# Shaping a nanobody against an Smr domain protein

The target is an Smr domain-containing protein from Gammaproteobacteria.

Target sequence: MNDNDIITYCKPGLQKKRFQKLKNGALKIHFEIDLHGKTLAEANDFLDMHIPSLLEKNCNCGLIIHGKGYNSGPGGPKLKSFVQSYLIEHKDTLGFHSASPKDGGTGALYVLFKKHKEEENEKSI

The binder is a nanobody of 113 residues, numbered sequentially along its chain, with binding loops CDR1, CDR2 and CDR3.

Starting sequence: EVQLVESGGGVVQPGGSLRLSCVASRITVGISMMAWYRQTPGNQRDWLATIFSNGLEVYADSVKGRFTVSRDNAKNTVYLQMNSLRPEDTALYYCRDKSFDYWGQGTLVTVSS

Computed backbone of the complex, before any changes:
């Protein structure tokens, strides 16, 4: 995987128009995660810790900065591939696309997770 | 029901090696991010390694260079090869499907002189 490659994913069932808005940066950004400069171990821990908390708050659309290449830190090109794999294989991911130039271009991505509508009332008296 | 069954634990001398296996049923390990953790009494489970469906491997610093995660999709099995074992590696080792959040029951590894 090259640092200039566009990374893109659209899960079956995500509406084409909604994915197009994600791709163009037209969806409201609820969070920003900056992984550049982190090792793969640090990035893994960061995503494992923060994504569940964000999804509990229905902060389901965001920007993840992973960097472009060799000079982006110890996790360099591996961070981009790591983030792609992490998101593709996460059960709640609906789609992602490399960001527009204003938001970091191929060194970042927009991600959309599915919203969780919790039925906590089922556990109430 | 999903099951993850770890095996291959046992007693080994410092400097030795063990290979743990995690056999899955009712899920496909080849499409999940599969991981290994370990736990000592009174402590949280510590993440050790993850293998992704595309073959990318990531490791915690404490085990990098000594442990190797791998997968055999035909056998629906994930492995942890542990080399250069130390007494501090003594723990209960767990397999996890991180994509769907399933855990195995664990296999005990004891490293003692």
């Amino acid at each position: 995987m090259n640092d200039n490659d566009i990374i893109t994913y659209c899960k079956p069932g995500l509406q084409k128009k909604r994915f197009q808005k994600l791709k163009n940066g037209a969806l409201k950004i609820h969070f920003e995660i900056d992984l550049h400069g982190k090792t793969l171990a640090e990035a893994n821990d960061f995503l494992d810790m923060h994504i569940p908390s964000l999804l509990e708050k229905n902060c389901n659309c965001g920007l993840i900065i992973h960097g472009k290449g060799y000079n982006s830190g110890p996790g360099g090109p591996k961070l981009k591939s790591f983030v792609q794999s992490y998101l593709i294989e996460h059960k709640d991911t609906l789609g992602f696309h490399s960001a527009s130039p204003k938001d970091g271009g191929t060194g970042a991505l927009y991600v959309l997770f599915k919203k969780h509508k919790e039925e906590e009332n089922e556990k109430s008296i | 029901e999903v099951q993850l069954v770890e095996s291959g634990g046992g007693v080994v001398q410092p400097g030795g090696s063990l290979r743990l296996s995690c056999v899955a049923s009712r899920i496909t390990v080849g499409i999940s991010m599969m991981a290994w953790y370990r736990q000592t009494p009174g402590n949280q489970r510590d993440w050790l390694a993850t293998i992704f469906s595309n073959g990318l491997e990531v490791y915690a610093d404490s085990v990098k260079g000594r442990f190797t995660v791998s997968r055999d999709n035909a056998k629906n099995t994930v492995y942890l090869q542990m080399n250069s074992l130390r007494p501090e590696d003594t723990a209960l080792y767990y397999c996890r499907d991180k994509s769907f959040d399933y855990w195995g029951q664990g296999t005990l590894v004891t490293v003692s002189s």

The site on the target is mostly helical. It takes in L40, A41, N44, D45 and D48 from one stretch and F82, S85, Y86 and E89 from another, with H90 and K91 in an adjoining loop.

None of these nanobodies has been made or assayed, so every structure and binding effect is a computed prediction. Each round mutates the best design so far and is compared with it.

## The loops facing E89, D48 and the aromatic patch

What happens when S32N and M33G in CDR1 are combined with S53R in CDR2? The set is expected to reduce affinity. In the starting binder, S32 only grazes target E89, M33 rests against target E89 and H90, and both M33 and S53 make backbone hydrogen bonds with E89. Glycine removes the methionine's packing surface, and arginine may be too long to replace the hydrogen bond from the serine side chain. The variant cannot be placed reliably on the target, so its contacts are unknown, and no single mutation can be blamed.

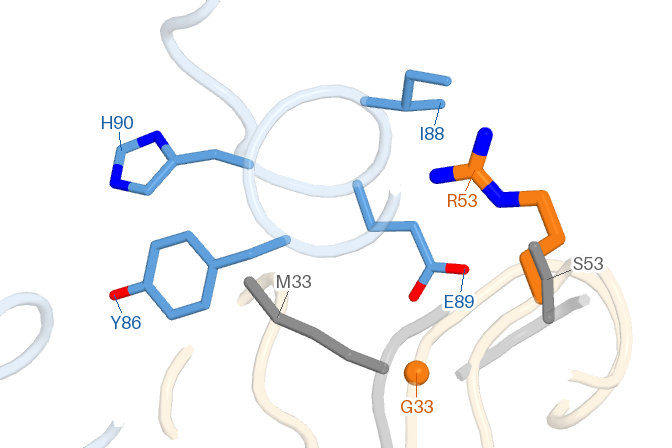
M33G and S53R are shown near target Y86, E89 and H90, with old side chains in gray, new ones in orange and target residues in blue. Dashes in these pictures mark polar contacts in a single prediction; some don't hold up in repeat predictions, and the text doesn't count them.

How does the binder respond to F52L in CDR2? Affinity is expected to fall. Binder F52 lies against target F82, S85, Y86 and E89, and with leucine no dependable binding geometry emerges. Leucine is still hydrophobic, so the likely loss is the broad, flat ring that suits a patch with aromatic residues of its own.

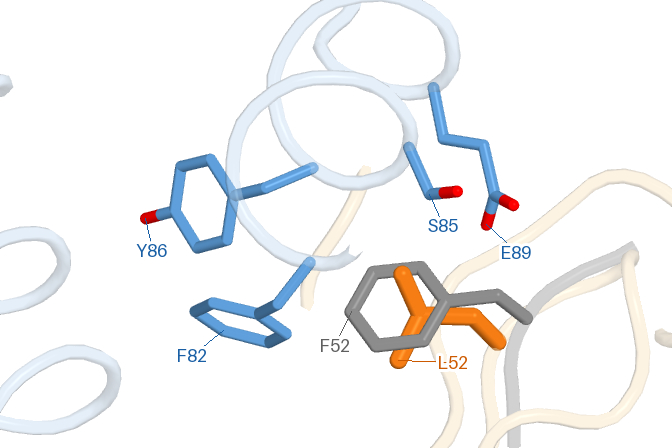
F52L is shown beside target F82, S85, Y86 and E89.

What does S99Q do in CDR3? This mutation is expected to reduce affinity. The binder's serine hydrogen bonds to the backbone of target E89, while the glutamine variant has no clear position on the target. Glutamine can donate hydrogen bonds too, but its polar end probably reaches too far for a partner so close.

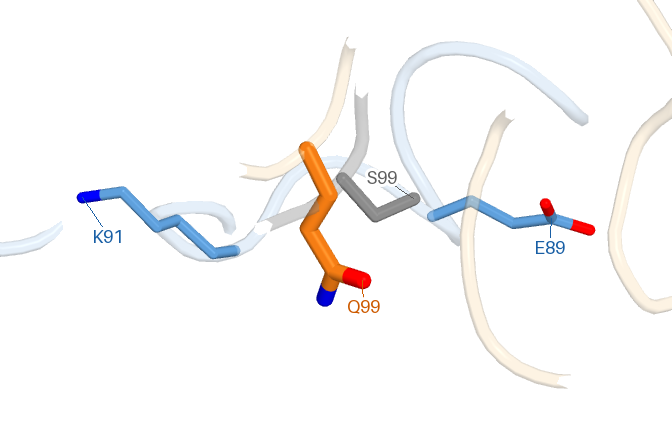
S99Q is shown with target E89 and K91.

What follows from S32N together with K98R and S99I in CDR3? Reduced affinity is expected. Binder K98 hydrogen bonds to target N44 and forms a salt bridge with target D48. Arginine keeps the charge but changes its shape and reach, and isoleucine lacks the hydroxyl that S99 offers the E89 backbone. Either could matter, as could the change at the lightly touching S32, but the modelled complex is too uncertain to say.

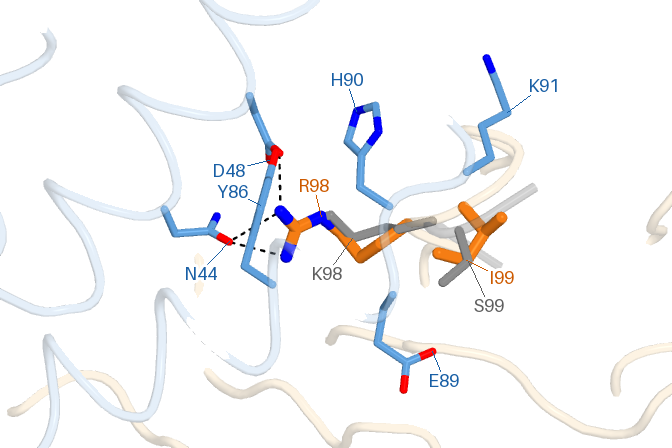
K98R and S99I are shown among target N44, D48, E89 and K91.

And K98V on its own? Here too the mutation is expected to reduce affinity. A short, uncharged valine can supply neither the salt bridge to target D48 nor the hydrogen bond to target N44, and the variant finds no convincing fit. This suggests that the lysine is a real anchor.

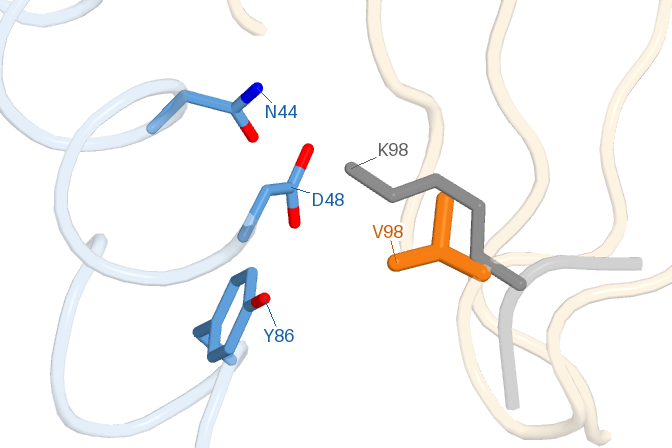
K98V is shown near target N44, D48 and Y86.

How do I31R and M33V in CDR1 fare alongside K98R? Together they are expected to lower affinity. Binder I31 has no consistent contact with the target. Valine has less reach than M33 toward target E89 and H90, and arginine may disturb the lysine's pairing with N44 and D48. No trustworthy complex results, and the three effects cannot be separated.

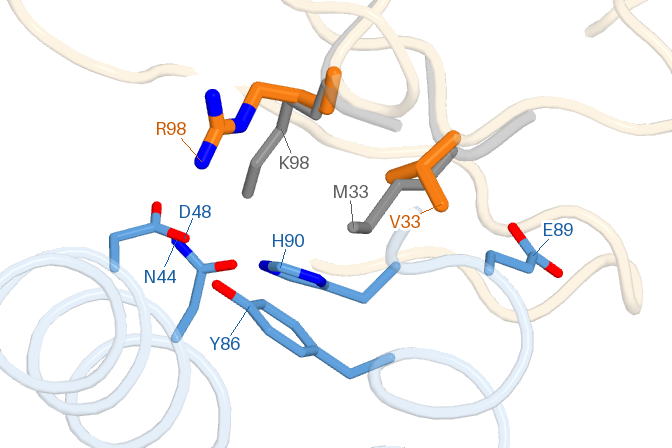
K98R and M33V are shown near target N44, D48, E89 and H90, with the variant laid onto the earlier design's pose.

What is the effect of M33R alone? The expectation is reduced affinity, and the variant's placement is uncertain. A positive charge near target E89 looks attractive on paper, but the binder's methionine packs against that residue and H90. A flexible, nonpolar chain probably fills this space better than a bulky, charged one.

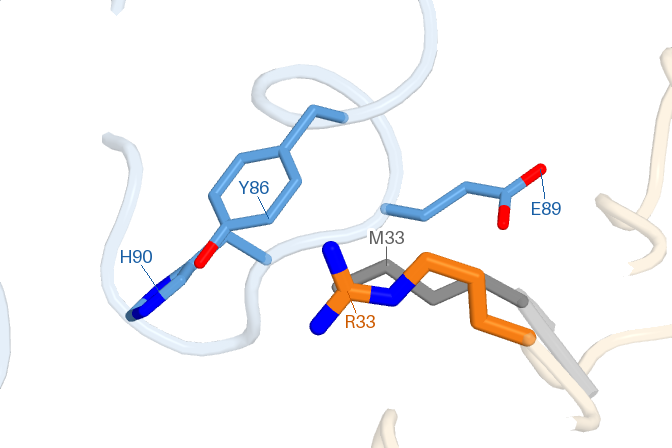
M33R is shown with target Y86, E89 and H90.

## CDR2 at the margins of the site

What comes of L56V? It is expected to reduce affinity. Binder L56 only brushes target S81 and S85, yet the valine variant settles into no reliable arrangement. Such faint contacts do little to explain the result, though valine's branching next to the backbone might alter the loop.

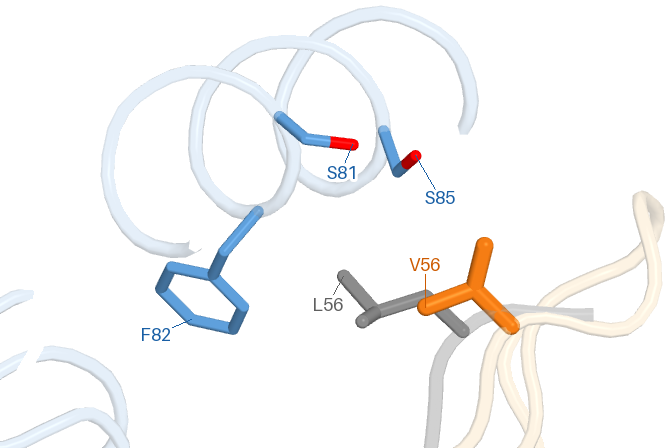
L56V is shown beside target S81, F82 and S85.

How does T50S turn out? Affinity is expected to decline. Binder T50 has no lasting contact with the target, and the serine variant yields no credible complex, so contacts offer no explanation. The missing methyl group may help support neighbouring binder side chains.

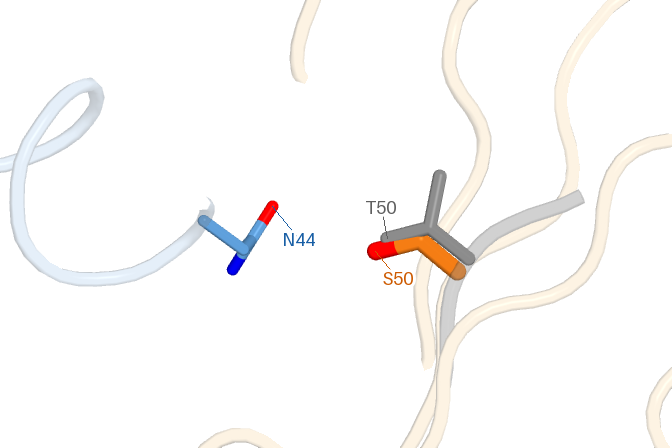
T50S is shown near target N44.

What does Y59P bring? This mutation is expected to enhance affinity. The binder's tyrosine makes no steady contact, and the proline only just reaches target A41, which seems too little to account for the gain. Proline restricts the backbone and may favourably position the adjacent binder V58, which sits against target L40 and F82. Y59P is carried forward into the best design so far.

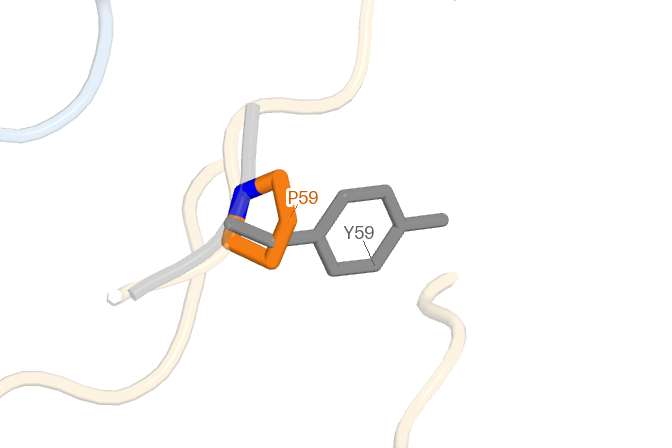
Y59P is shown with no target residue close enough to be drawn.

## Around K91 and E89

What happens when T50V is made along with S99T and F100Y in CDR3? The combination is expected to enhance affinity greatly. Binder T99 keeps the hydrogen bond to the backbone of target E89 and adds packing against target K91, plausibly through its extra methyl group. Y100 lies against K91 as F100 did, and position 50 skims target N44 both before and after. Elsewhere, the binder's framework residue W47 gains a hydrogen bond to target D45, and V58 gains contact with target A41, hinting at a closer overall fit. This round cannot divide the credit, and all three mutations are kept.

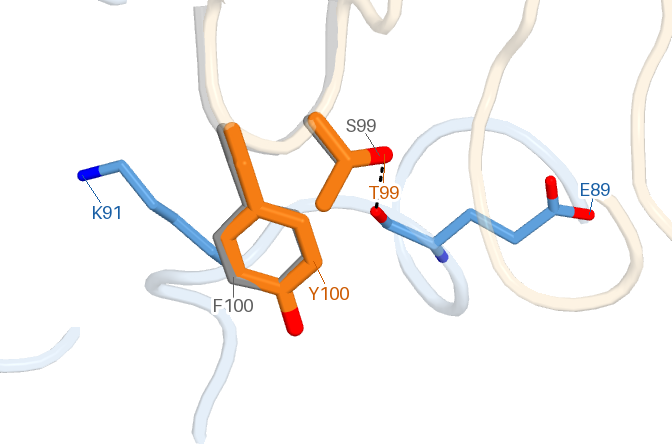
S99T and F100Y are shown with target E89 and K91.

What about S32K in CDR1? Enhanced affinity is expected. Where the binder's serine merely grazes target E89, the longer lysine packs against it. Opposite charges may help, although no salt bridge appears in the model. K32 becomes part of the best design so far.

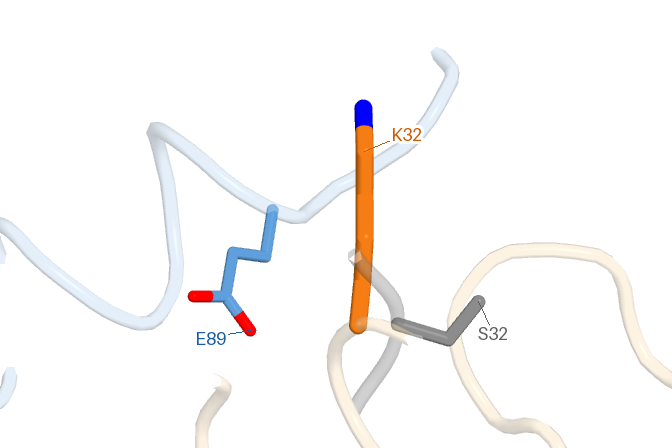
S32K is shown beside target E89.

How does the design take K32R, F52N and Y100L? These are expected to reduce affinity sharply, and they are dropped. Binder K32 packs against target E89, F52 covers the patch around target F82 and Y86, and Y100 rests on target K91. The mutations remove both aromatic rings and reshape the positive side chain, leaving no well-defined complex. Trouble at position 52 would agree with F52L, but the other mutations may contribute.

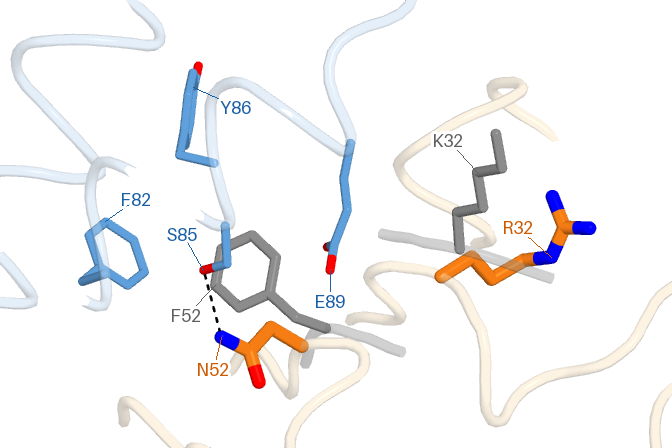
F52N and K32R are shown with target F82, S85, Y86 and E89.

## From N44 across to F82

What if V50T restores the original threonine? Affinity is expected to stay about the same, so the best design so far keeps valine. The threonine turns a glancing contact with target N44 into a hydrogen bond, while binder W47 loses its hydrogen bond to target D45. The two changes may offset each other. The result also suggests that the earlier large gain owes more to S99T, F100Y or both than to T50V.

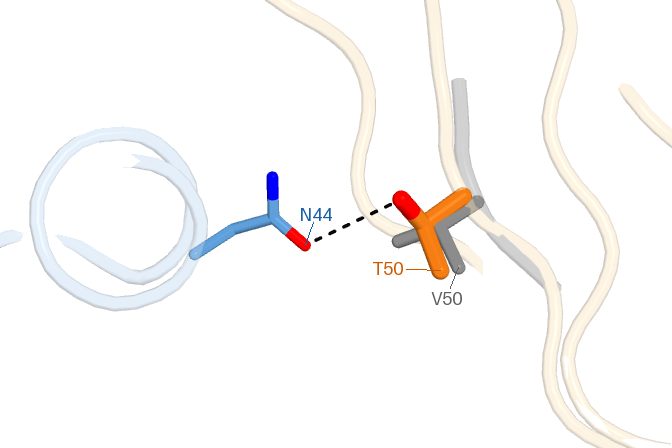
V50T is shown next to target N44.

What does M33K do? A large reduction in affinity is expected. The lysine keeps the backbone hydrogen bond to target E89 and gains a salt bridge with target D48, but gives up the packing that M33 now makes on target Y86 and E89. Binder K32 loses its packing on E89, and binder W47 loses both its packing on N44 and its hydrogen bond to D45. Binder D61 also comes close to the like-charged target E42. The new salt bridge seems to come at the cost of the wider fit, and as with M33R, a positive charge is a poor substitute for methionine.

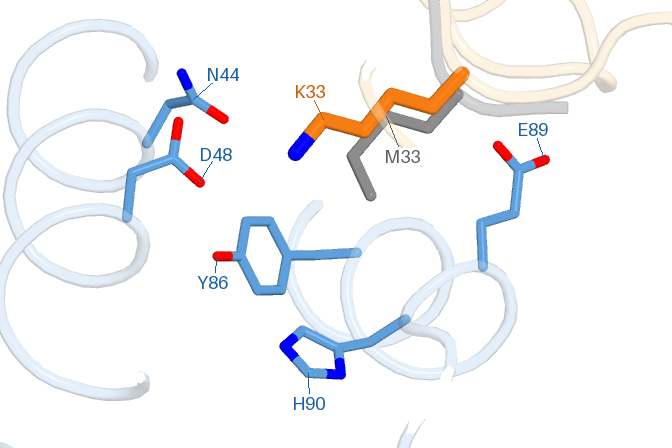
M33K is shown among target N44, D48, Y86 and E89.

How do V50I, F52I and L56Y in CDR2 perform together? They are expected to reduce affinity substantially. Before the change, binder V50 lightly touches target N44, F52 spans the aromatic patch, and L56 now packs against target F82. Isoleucine removes the ring at 52, while the larger residues at 50 and 56 could crowd their surroundings. With no reliable model of this complex, the share of each remains open.

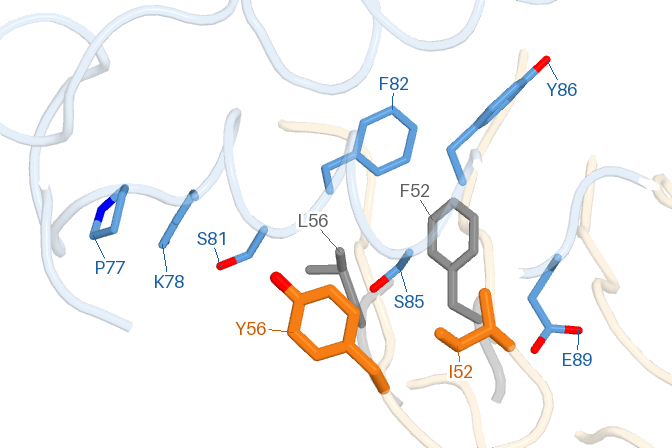
F52I and L56Y are shown near target S81, F82, S85, Y86 and E89.

## The whole interface

The best design overall carries S32K, T50V, Y59P, S99T and F100Y. It is expected to bind far more strongly than the starting nanobody, and its interface is predicted with confidence.

Final sequence: EVQLVESGGGVVQPGGSLRLSCVASRITVGIKMMAWYRQTPGNQRDWLAVIFSNGLEVPADSVKGRFTVSRDNAKNTVYLQMNSLRPEDTALYYCRDKTYDYWGQGTLVTVSS

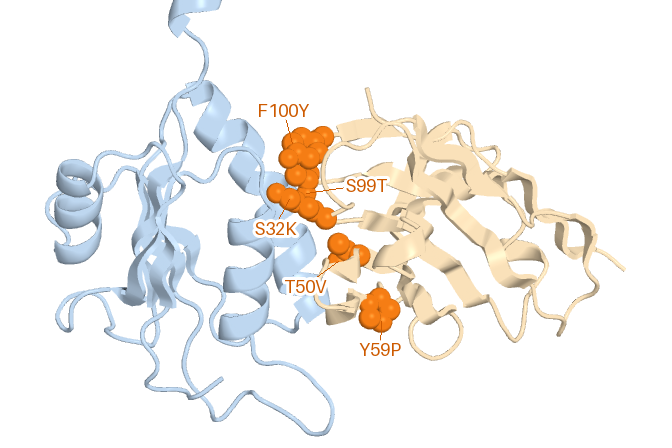
The final complex is shown with the target in pale blue, the binder in pale orange and the side chains that differ from the start as orange spheres.

## What this target wants from a binder

The predictions favor a binder that surrounds target E89. That means lysine at 32 to pack against it, methionine at 33 to cover it and Y86, and small hydroxyl side chains at 53 and 99 to hydrogen bond with it. Threonine at 99 also packs against target K91, alongside an aromatic ring at 100.

The patch around target F82 and Y86 favors phenylalanine at binder position 52, flanked by hydrophobic L56 and V58, with N54 hydrogen bonding to target S85. On the other helical stretch, binder K98 pairs with target N44 and D48, and W47 lies across target A41, N44 and D45. At the margins, proline is favored at 59, and valine and threonine serve about equally at 50.

The predictions argue against losing the ring at 52 or the charge at 98, putting a positive residue at 33 or glutamine at 99, and trimming position 50 to serine or 56 to valine. Although the site is acidic, an added salt bridge is not expected to help if it displaces the packing around it.